Client: My target is a heavy-metal-associated domain-containing protein from Actinomycetes.

Target sequence: MSADYSVSGLTCGSCAGRVSSAIGALDGVNDVQIALVPGGTSTVSVTSSQPISQASVRDAVEKAGYQLTTA

Starting antibody Fv: VH: EVQLEESGPELVRPGTSVKISCKASGYTSTFPILGWVKQRPGHGFEWIGDIFLQNGDTTNNEKFRGKAILTADTSSSTAYMQLSSLTSEDSAVYFCARDAGTPESEWYWGQGTSVTVSS VL: DIVLTQAAFSNPVTLGASASISCRSSKSLVDSNGNTFLYWYLQKPGQSPQLLIYQASNRHSGAPDRFSGSGSGTDFTLRISRVEAEDVGVYYCAQMSSDPVTFGGGTKLEIK

Structure prediction before any mutation:
Amino acid sequence: MSADYSVSGLTCGSCAGRVSSAIGALDGVNDVQIALVPGGTSTVSVTSSQPISQASVRDAVEKAGYQLTTA
Amino acid sequence: EVQLEESGPELVRPGTSVKISCKASGYTSTFPILGWVKQRPGHGFEWIGDIFLQNGDTTNNEKFRGKAILTADTSSSTAYMQLSSLTSEDSAVYFCARDAGTPESEWYWGQGTSVTVSS
Amino acid sequence: DIVLTQAAFSNPVTLGASASISCRSSKSLVDSNGNTFLYWYLQKPGQSPQLLIYQASNRHSGAPDRFSGSGSGTDFTLRISRVEAEDVGVYYCAQMSSDPVTFGGGTKLEIK
């Protein structure tokens, strides 16, 4: 299963790596790819073996200090 | 705008602990992550770790495992770093810092807290 | 950890001359979108670091236009045209490509 999310405020690879790790820790997530746009809206692509709730993804992104925007 | 105010200088003895603070103001709906950086003369800068002020979650540099403990007080928007088992190697200026969220990845820096470990 | 290597001192320069400071990274700092996570800071005595150059070659708005950055994946150069007395301090490169964020050891600019 694949889903794309928008995240605002990522500024560097370190920041993107933290978001990727936080989402990757959710049950069933197999891969997380980030098309980084520094200071703007970055696209996060999540591949999972089971449905992942938007609430879980939002929580992970916000705990890393960033904001999930709705697609 | 976010402003970071660090606690004052510390003169401490080896083997003791010290706790320094960084208060963030200008807090927004996006909860800040505050980082801590060590600067020693002749050694440049070393990143210690980060803390998410809202819930106390941390990301830590393994080099400081057991040395530095990061905590936070959500109600006062204050981050703390406790340094334990102090030695002369811990004498440094400690900065708190936060990414401004700009395309430049610019940081807001505190003024630094000097910690001196004197035997 | 990504290691950034700088010489501890620049060659002393006269006021008005140009200076160059080098930084070498142990790994490429370029991501798949072409972002280069190399940053140049100046720390003047008693102050917090100030950002001069972001993403290897872009001048921060607070930096004088005589500062410029260049380089590729692992080798980077900061150039200062028309060095002024206020440019004295230690110049650090920093990488934000991956955790932990790391800094070079700093290069002290000397004016003779």

Consultant: Every structure and binding verdict here is computed, not measured.

Client: Numbering each chain sequentially, VH Pro103 touches target Gly39, and VL Phe37 touches target Cys12, Gly13 and Leu36. Will binding be less tight after mutating both to Asn?

Consultant: Yes, far less tight, by prediction. No reliable pose emerges. Polar amides may replace these nonpolar contacts poorly.

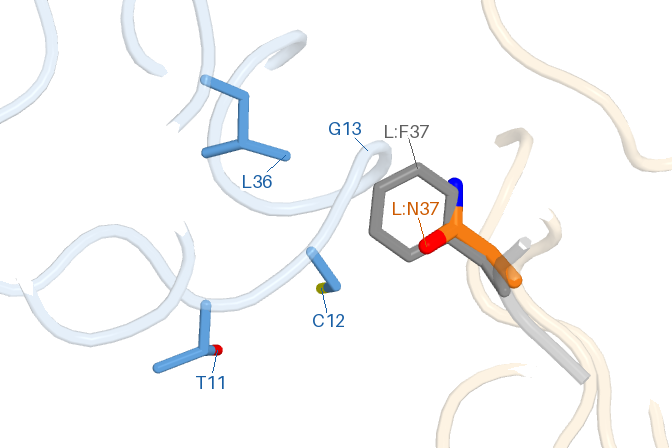
VL Phe37 to Asn, overlaid on the starting pose near target Cys12 and Leu36 (old side chain gray, new orange, target blue). The close-ups each come from a single predicted structure, whose polar contacts are dashed; some don't hold up in repeat predictions, and the text doesn't count them.

Client: VH Phe52 meets target Gly65; VL Val101 grazes target Ser14. Do Phe52 to Trp and Val101 to Ile improve complementarity?

Consultant: No, predicted binding worsens sharply, with no dependable pose. Both side chains grow, so crowding is possible.

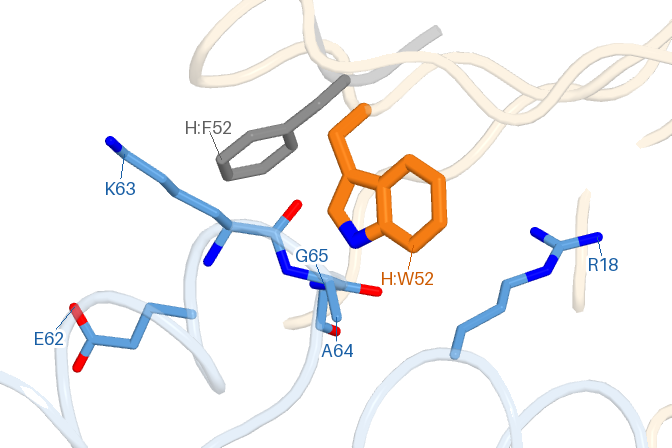
VH Phe52 to Trp, overlaid on the starting pose near target Gly65.

Client: VH Asp99 and Ser105 both hydrogen-bond to target Thr11. Gain, loss or no change from mutating both to Val?

Consultant: A predicted loss, with placement uncertain. Valine's side chain cannot hydrogen-bond, which probably matters beside threonine's hydroxyl.

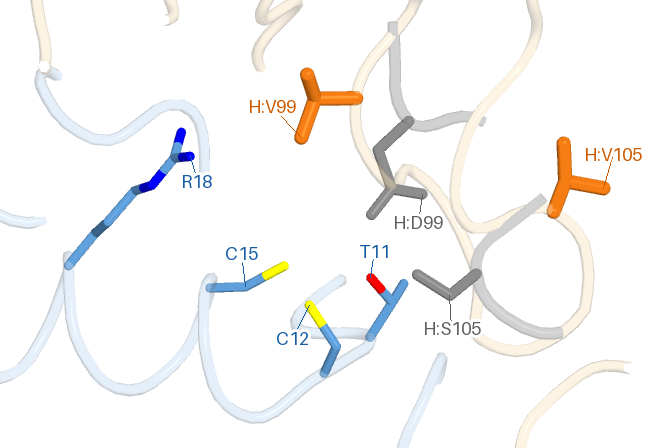
VH Asp99 to Val and Ser105 to Val, overlaid on the starting pose near target Thr11.

Client: VL Asn35 grazes target Leu36 and Pro38; VL Met96 contacts target Cys12 through Ser14. Is binding preserved with Asn35 to Tyr and Met96 to Leu?

Consultant: Preserved and improved, as modelled. This mutant becomes the template for further mutations. Leu96 keeps methionine's contacts, while Tyr35 lies against Leu36 and Pro38 and hydrogen-bonds to Leu36's backbone, making it the likelier contributor. VL Asn33 also gains a hydrogen bond to target Ile34's backbone.

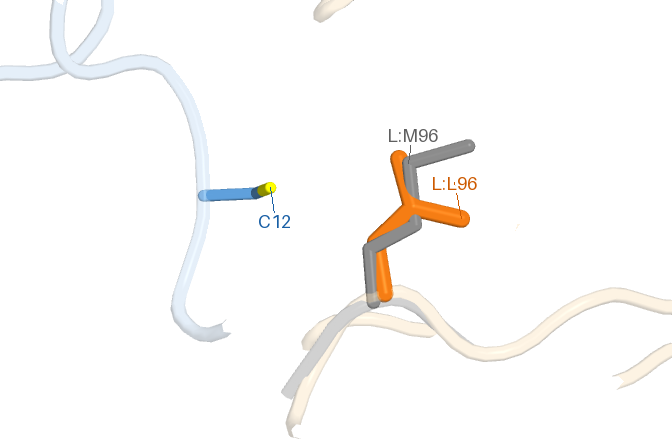
VL Met96 to Leu beside target Cys12.

Client: VH Phe52 now skims target Glu62, and VH Gly101 target Thr11 and Gly39. Do Phe52 to Val and Gly101 to Asn make a better or worse binder?

Consultant: A better predicted binder, and the new template. Val52 meets target Gly65, Asn101 hydrogen-bonds to target Gly9's backbone, and VH Phe31 gains contact with Glu62 and Gly65. A closer fit, the added bond or both may help.

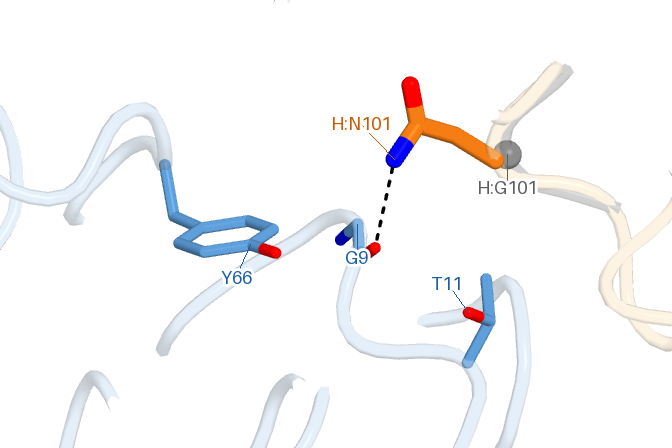
VH Gly101 to Asn near target Gly9 and Thr11.

Client: VL Asn33 bonds to target Ile34; VL Val101 brushes target Ser14. Will binding weaken after Asn33 to Met and Val101 to Thr?

Consultant: Yes, greatly, the prediction says. With no trustworthy pose, the cause is unclear.

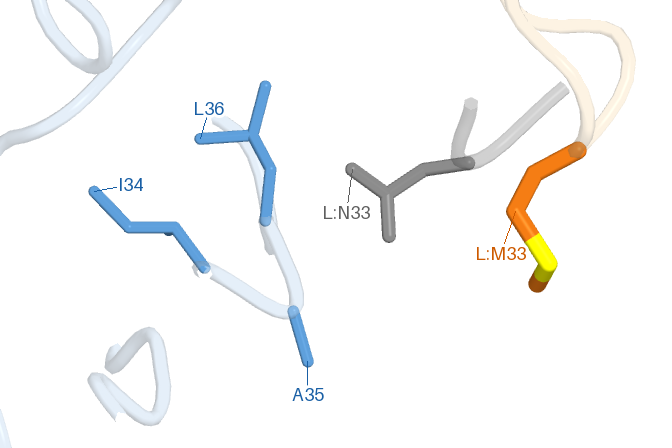
VL Asn33 to Met, overlaid on the template pose near target Ile34.

Client: VL Ser97 hydrogen-bonds to target Ser14. Does Ser97 to Val improve the fit?

Consultant: No, predicted binding is about unchanged, and the template stays. The bond persists, presumably because it joins two backbones.

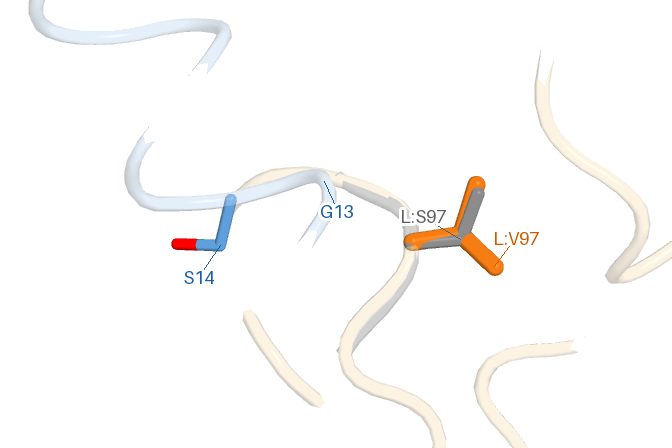
VL Ser97 to Val beside target Gly13 and Ser14.

Client: VH Asn101 bonds to target Gly9; VL Tyr39 grazes target Thr11 and Cys12. Gain, loss or no change from Asn101 to Ala with Tyr39 to Lys?

Consultant: A computed loss. Ala101 forfeits the bond, and Lys39 finds no lasting partner. Contacts with target Gly39, Leu36 and Ser14 also drop away, suggesting a wider disturbance.

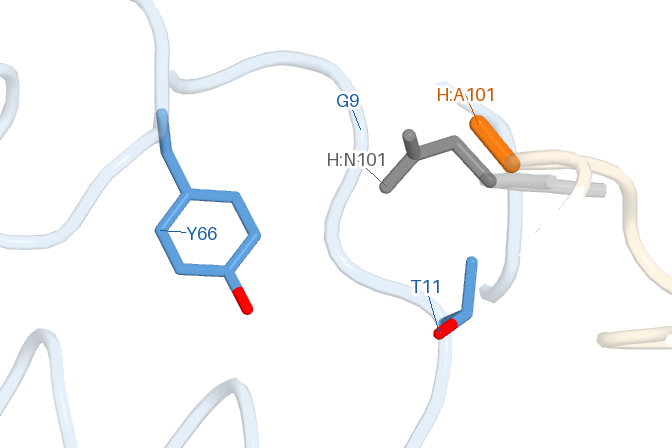
VH Asn101 to Ala near target Gly9 and Thr11.

Client: VH Phe31 rests against target Glu62 and Gly65; VH Asp99 bonds to target Thr11. Does binding survive Phe31 to Tyr with Asp99 to Val?

Consultant: It's predicted to fall steeply, with no credible pose. Both mutants carrying Val99 fare badly, though neither isolates it.

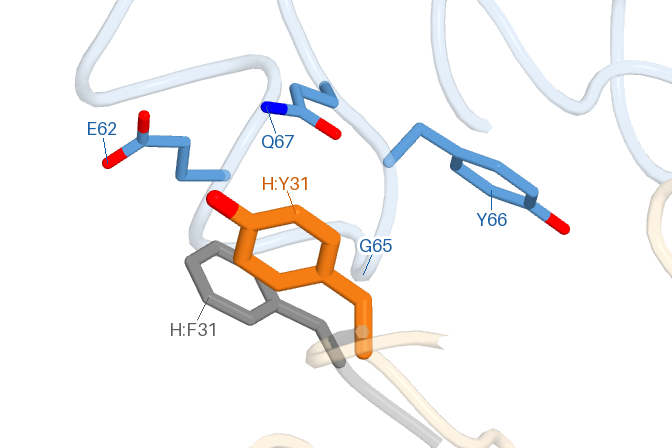
VH Phe31 to Tyr, overlaid on the template pose near target Glu62 and Gly65.

Client: VL Asn33 bonds to target Ile34. Better or worse with Asn33 to Tyr?

Consultant: Neither; predicted binding stays comparable, and the template stands. The ring touches target Gly13, Ala16, Ile34 and Leu36, apparently offsetting the lost bond.

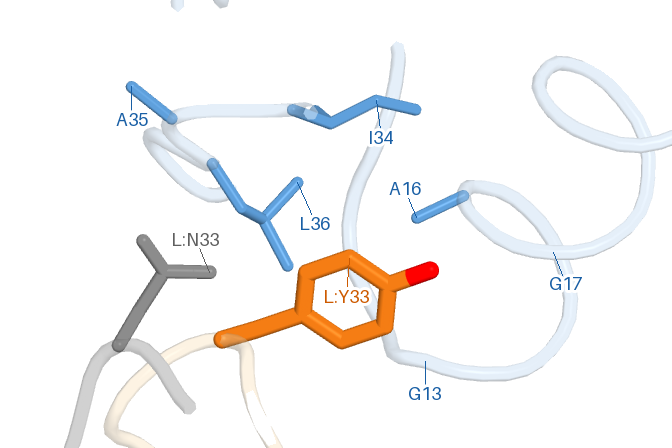
VL Asn33 to Tyr near target Ala16 and Ile34.

Client: VL Phe37 covers target Cys12, Gly13 and Leu36; VL Leu96 contacts target Cys12 through Ser14. Will Phe37 to Tyr and Leu96 to Lys loosen binding?

Consultant: No, it's modelled as about equally tight; neither is kept. Both retain their contacts, though VL Tyr35 stops packing against Leu36. An aromatic ring and lysine's hydrocarbon stem probably suffice.

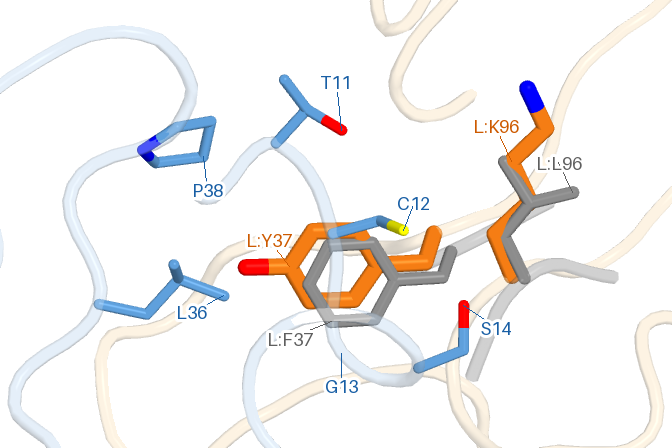
VL Phe37 to Tyr and Leu96 to Lys around target Cys12.

Client: VH Asp57 hardly reaches target Lys63. Does Asp57 to Asn improve complementarity?

Consultant: Yes, predicted binding improves, and Asn57 joins the template. It nestles against Lys63 and hydrogen-bonds to its backbone, plausibly because an amide can donate where a carboxylate cannot.

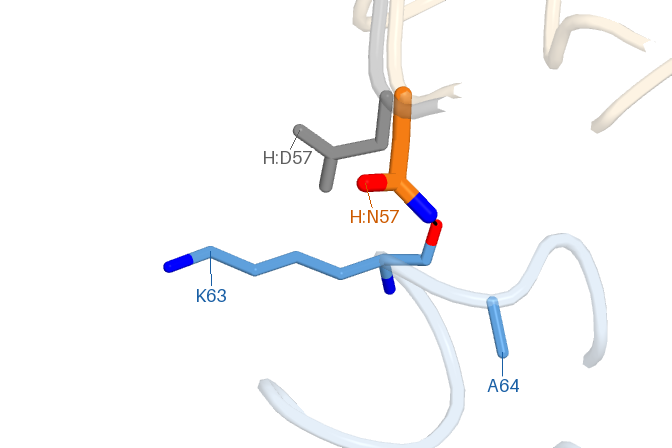
VH Asp57 to Asn beside target Lys63 and Ala64.

Client: VH Asp50 forms a salt bridge with target Arg18; VH Ser105 bonds to target Thr11. Gain, loss or no change from Asp50 to Ala with Ser105 to Gln?

Consultant: A large predicted loss. Gln105 bonds to Thr11's backbone and touches target Cys12, but Ala50 scarcely reaches Arg18, and bonds to target Gly9 and Ile34 vanish. The missing salt bridge is a likely, unproven cause.

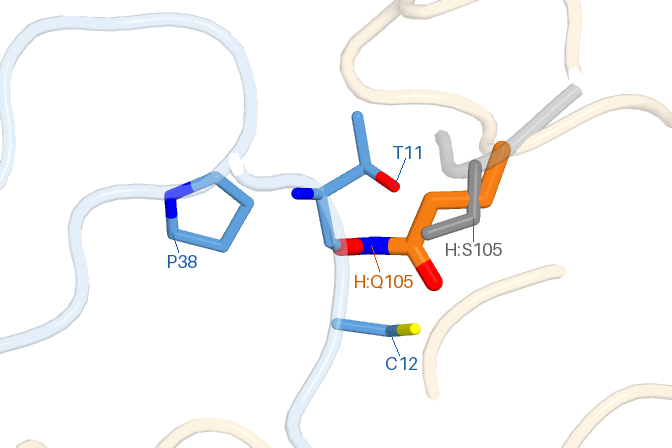
VH Ser105 to Gln near target Thr11 and Cys12.

Client: VH Gln54 has no stable contact, and VH Thr59 touches target Arg18. VL Asn33 contacts target Ile34 through Leu36, and VL Ser98 grazes target Ser14. Is binding preserved with Gln54 to Thr, Thr59 to Trp, Asn33 to Tyr and Ser98 to Glu?

Consultant: Preserved and improved, by prediction; all four enter the template. Trp59 spans target Arg18 and Ala64, Tyr33 covers target Gly13, Ala16 and Leu36, and VL Tyr35 bonds to Leu36's backbone again. Thr54 and Glu98 add no contacts. Since Tyr33 alone is neutral on an earlier template, tryptophan's broad ring may matter most.

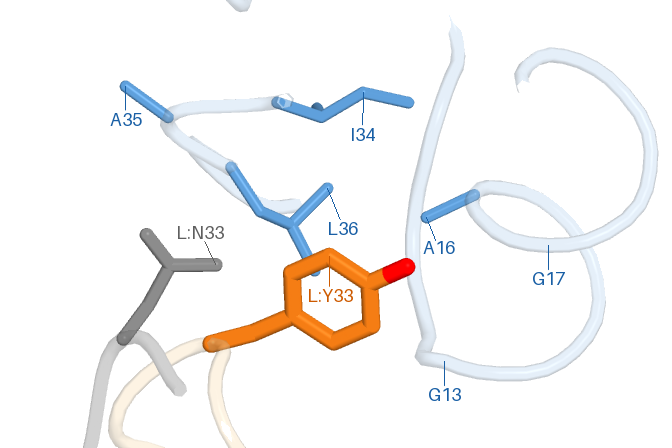
VL Asn33 to Tyr near target Gly13, Ala16 and Leu36.

Client: VH Val52 sits against target Gly65. Better or worse with Val52 to Asp?

Consultant: A far worse predicted binder. Asp52 only brushes Gly65, and VH Phe31 loses packing against target Glu62, Gly65 and Gln67. Burying a charge against glycine is probably costly.

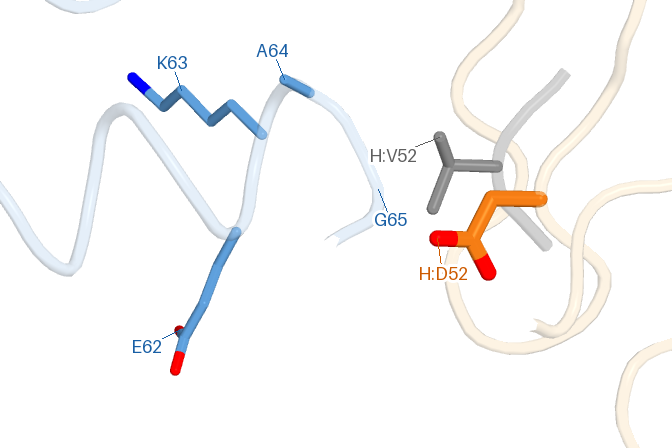
VH Val52 to Asp near target Glu62 and Gly65.

Client: VH Phe31 contacts target Glu62 and Gly65 through Gln67. Will the target be held less tightly after Phe31 to Gly?

Consultant: No, about equally tightly in the model; the template keeps Phe31. Gly31 makes no lasting contact and the bond to target Gly9 goes. New contacts may compensate: VH Pro32, VH Trp59 and VL Phe37 engage target Gly65, Ala64's backbone and Pro38, respectively.

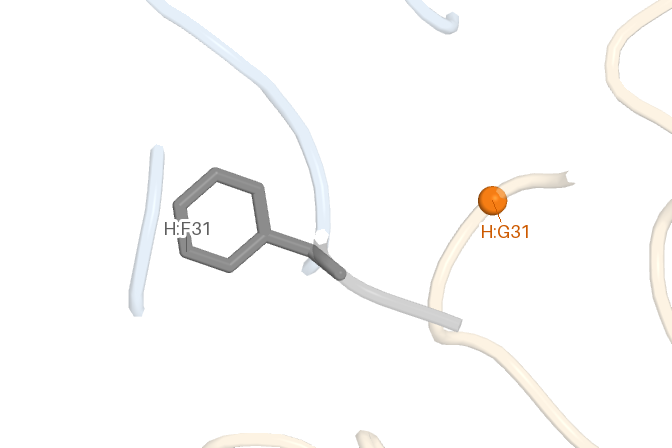
VH Phe31 to Gly, with the template overlaid on the new pose.

Client: VH Ser105 hydrogen-bonds to target Thr11. Does Ser105 to Tyr improve the fit?

Consultant: No, predicted binding worsens. Tyr105 finds no stable partner, and VH Asn101 loses its bond to target Gly9. The ring is probably too large for serine's place.

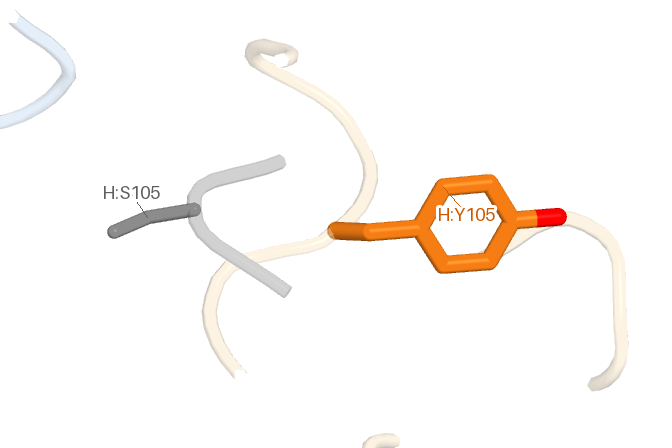
VH Ser105 to Tyr, with the template overlaid on the new pose.

Client: Which design is best overall?

Consultant: The template carrying VH Trp59, predicted to bind far better than the start: VH: EVQLEESGPELVRPGTSVKISCKASGYTSTFPILGWVKQRPGHGFEWIGDIVLTNGNTWNNEKFRGKAILTADTSSSTAYMQLSSLTSEDSAVYFCARDANTPESEWYWGQGTSVTVSS VL: DIVLTQAAFSNPVTLGASASISCRSSKSLVDSYGYTFLYWYLQKPGQSPQLLIYQASNRHSGAPDRFSGSGSGTDFTLRISRVEAEDVGVYYCAQLSEDPVTFGGGTKLEIK

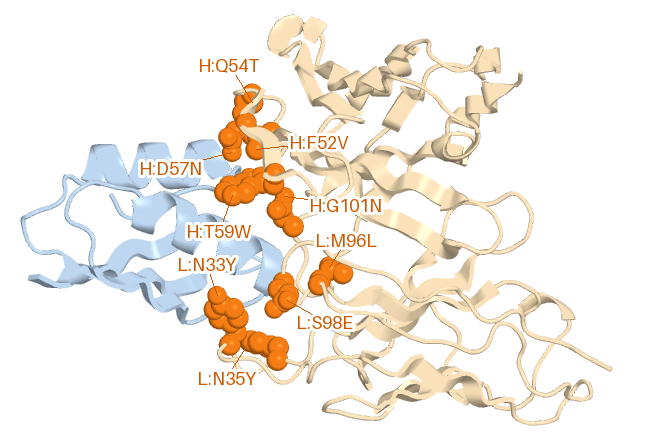
The final complex, target pale blue and binder pale orange, with mutated side chains as orange spheres.

Client: What does this target want from a binder?

Consultant: The predictions favor aromatic rings at VL 35 and 37 around target Leu36, and backbone hydrogen bonds from VL 96 and 97 to target Gly13 and Ser14, with some freedom in those two binder side chains. Around target Arg18, they favor acidic VH Asp50 and VL Asp99 plus the ring of VH Trp59. They also favor compact, nonpolar VH Val52 against target Gly65, amides at VH 57 and 101 for the target's backbone, and small, polar VH Ser105 at target Thr11.

They disfavor Asp at VH 52 and bulk at VH 105. Less certainly, because the mutations come paired, they warn against losing VH Asp50, VH Asp99 or the ring at VL 37.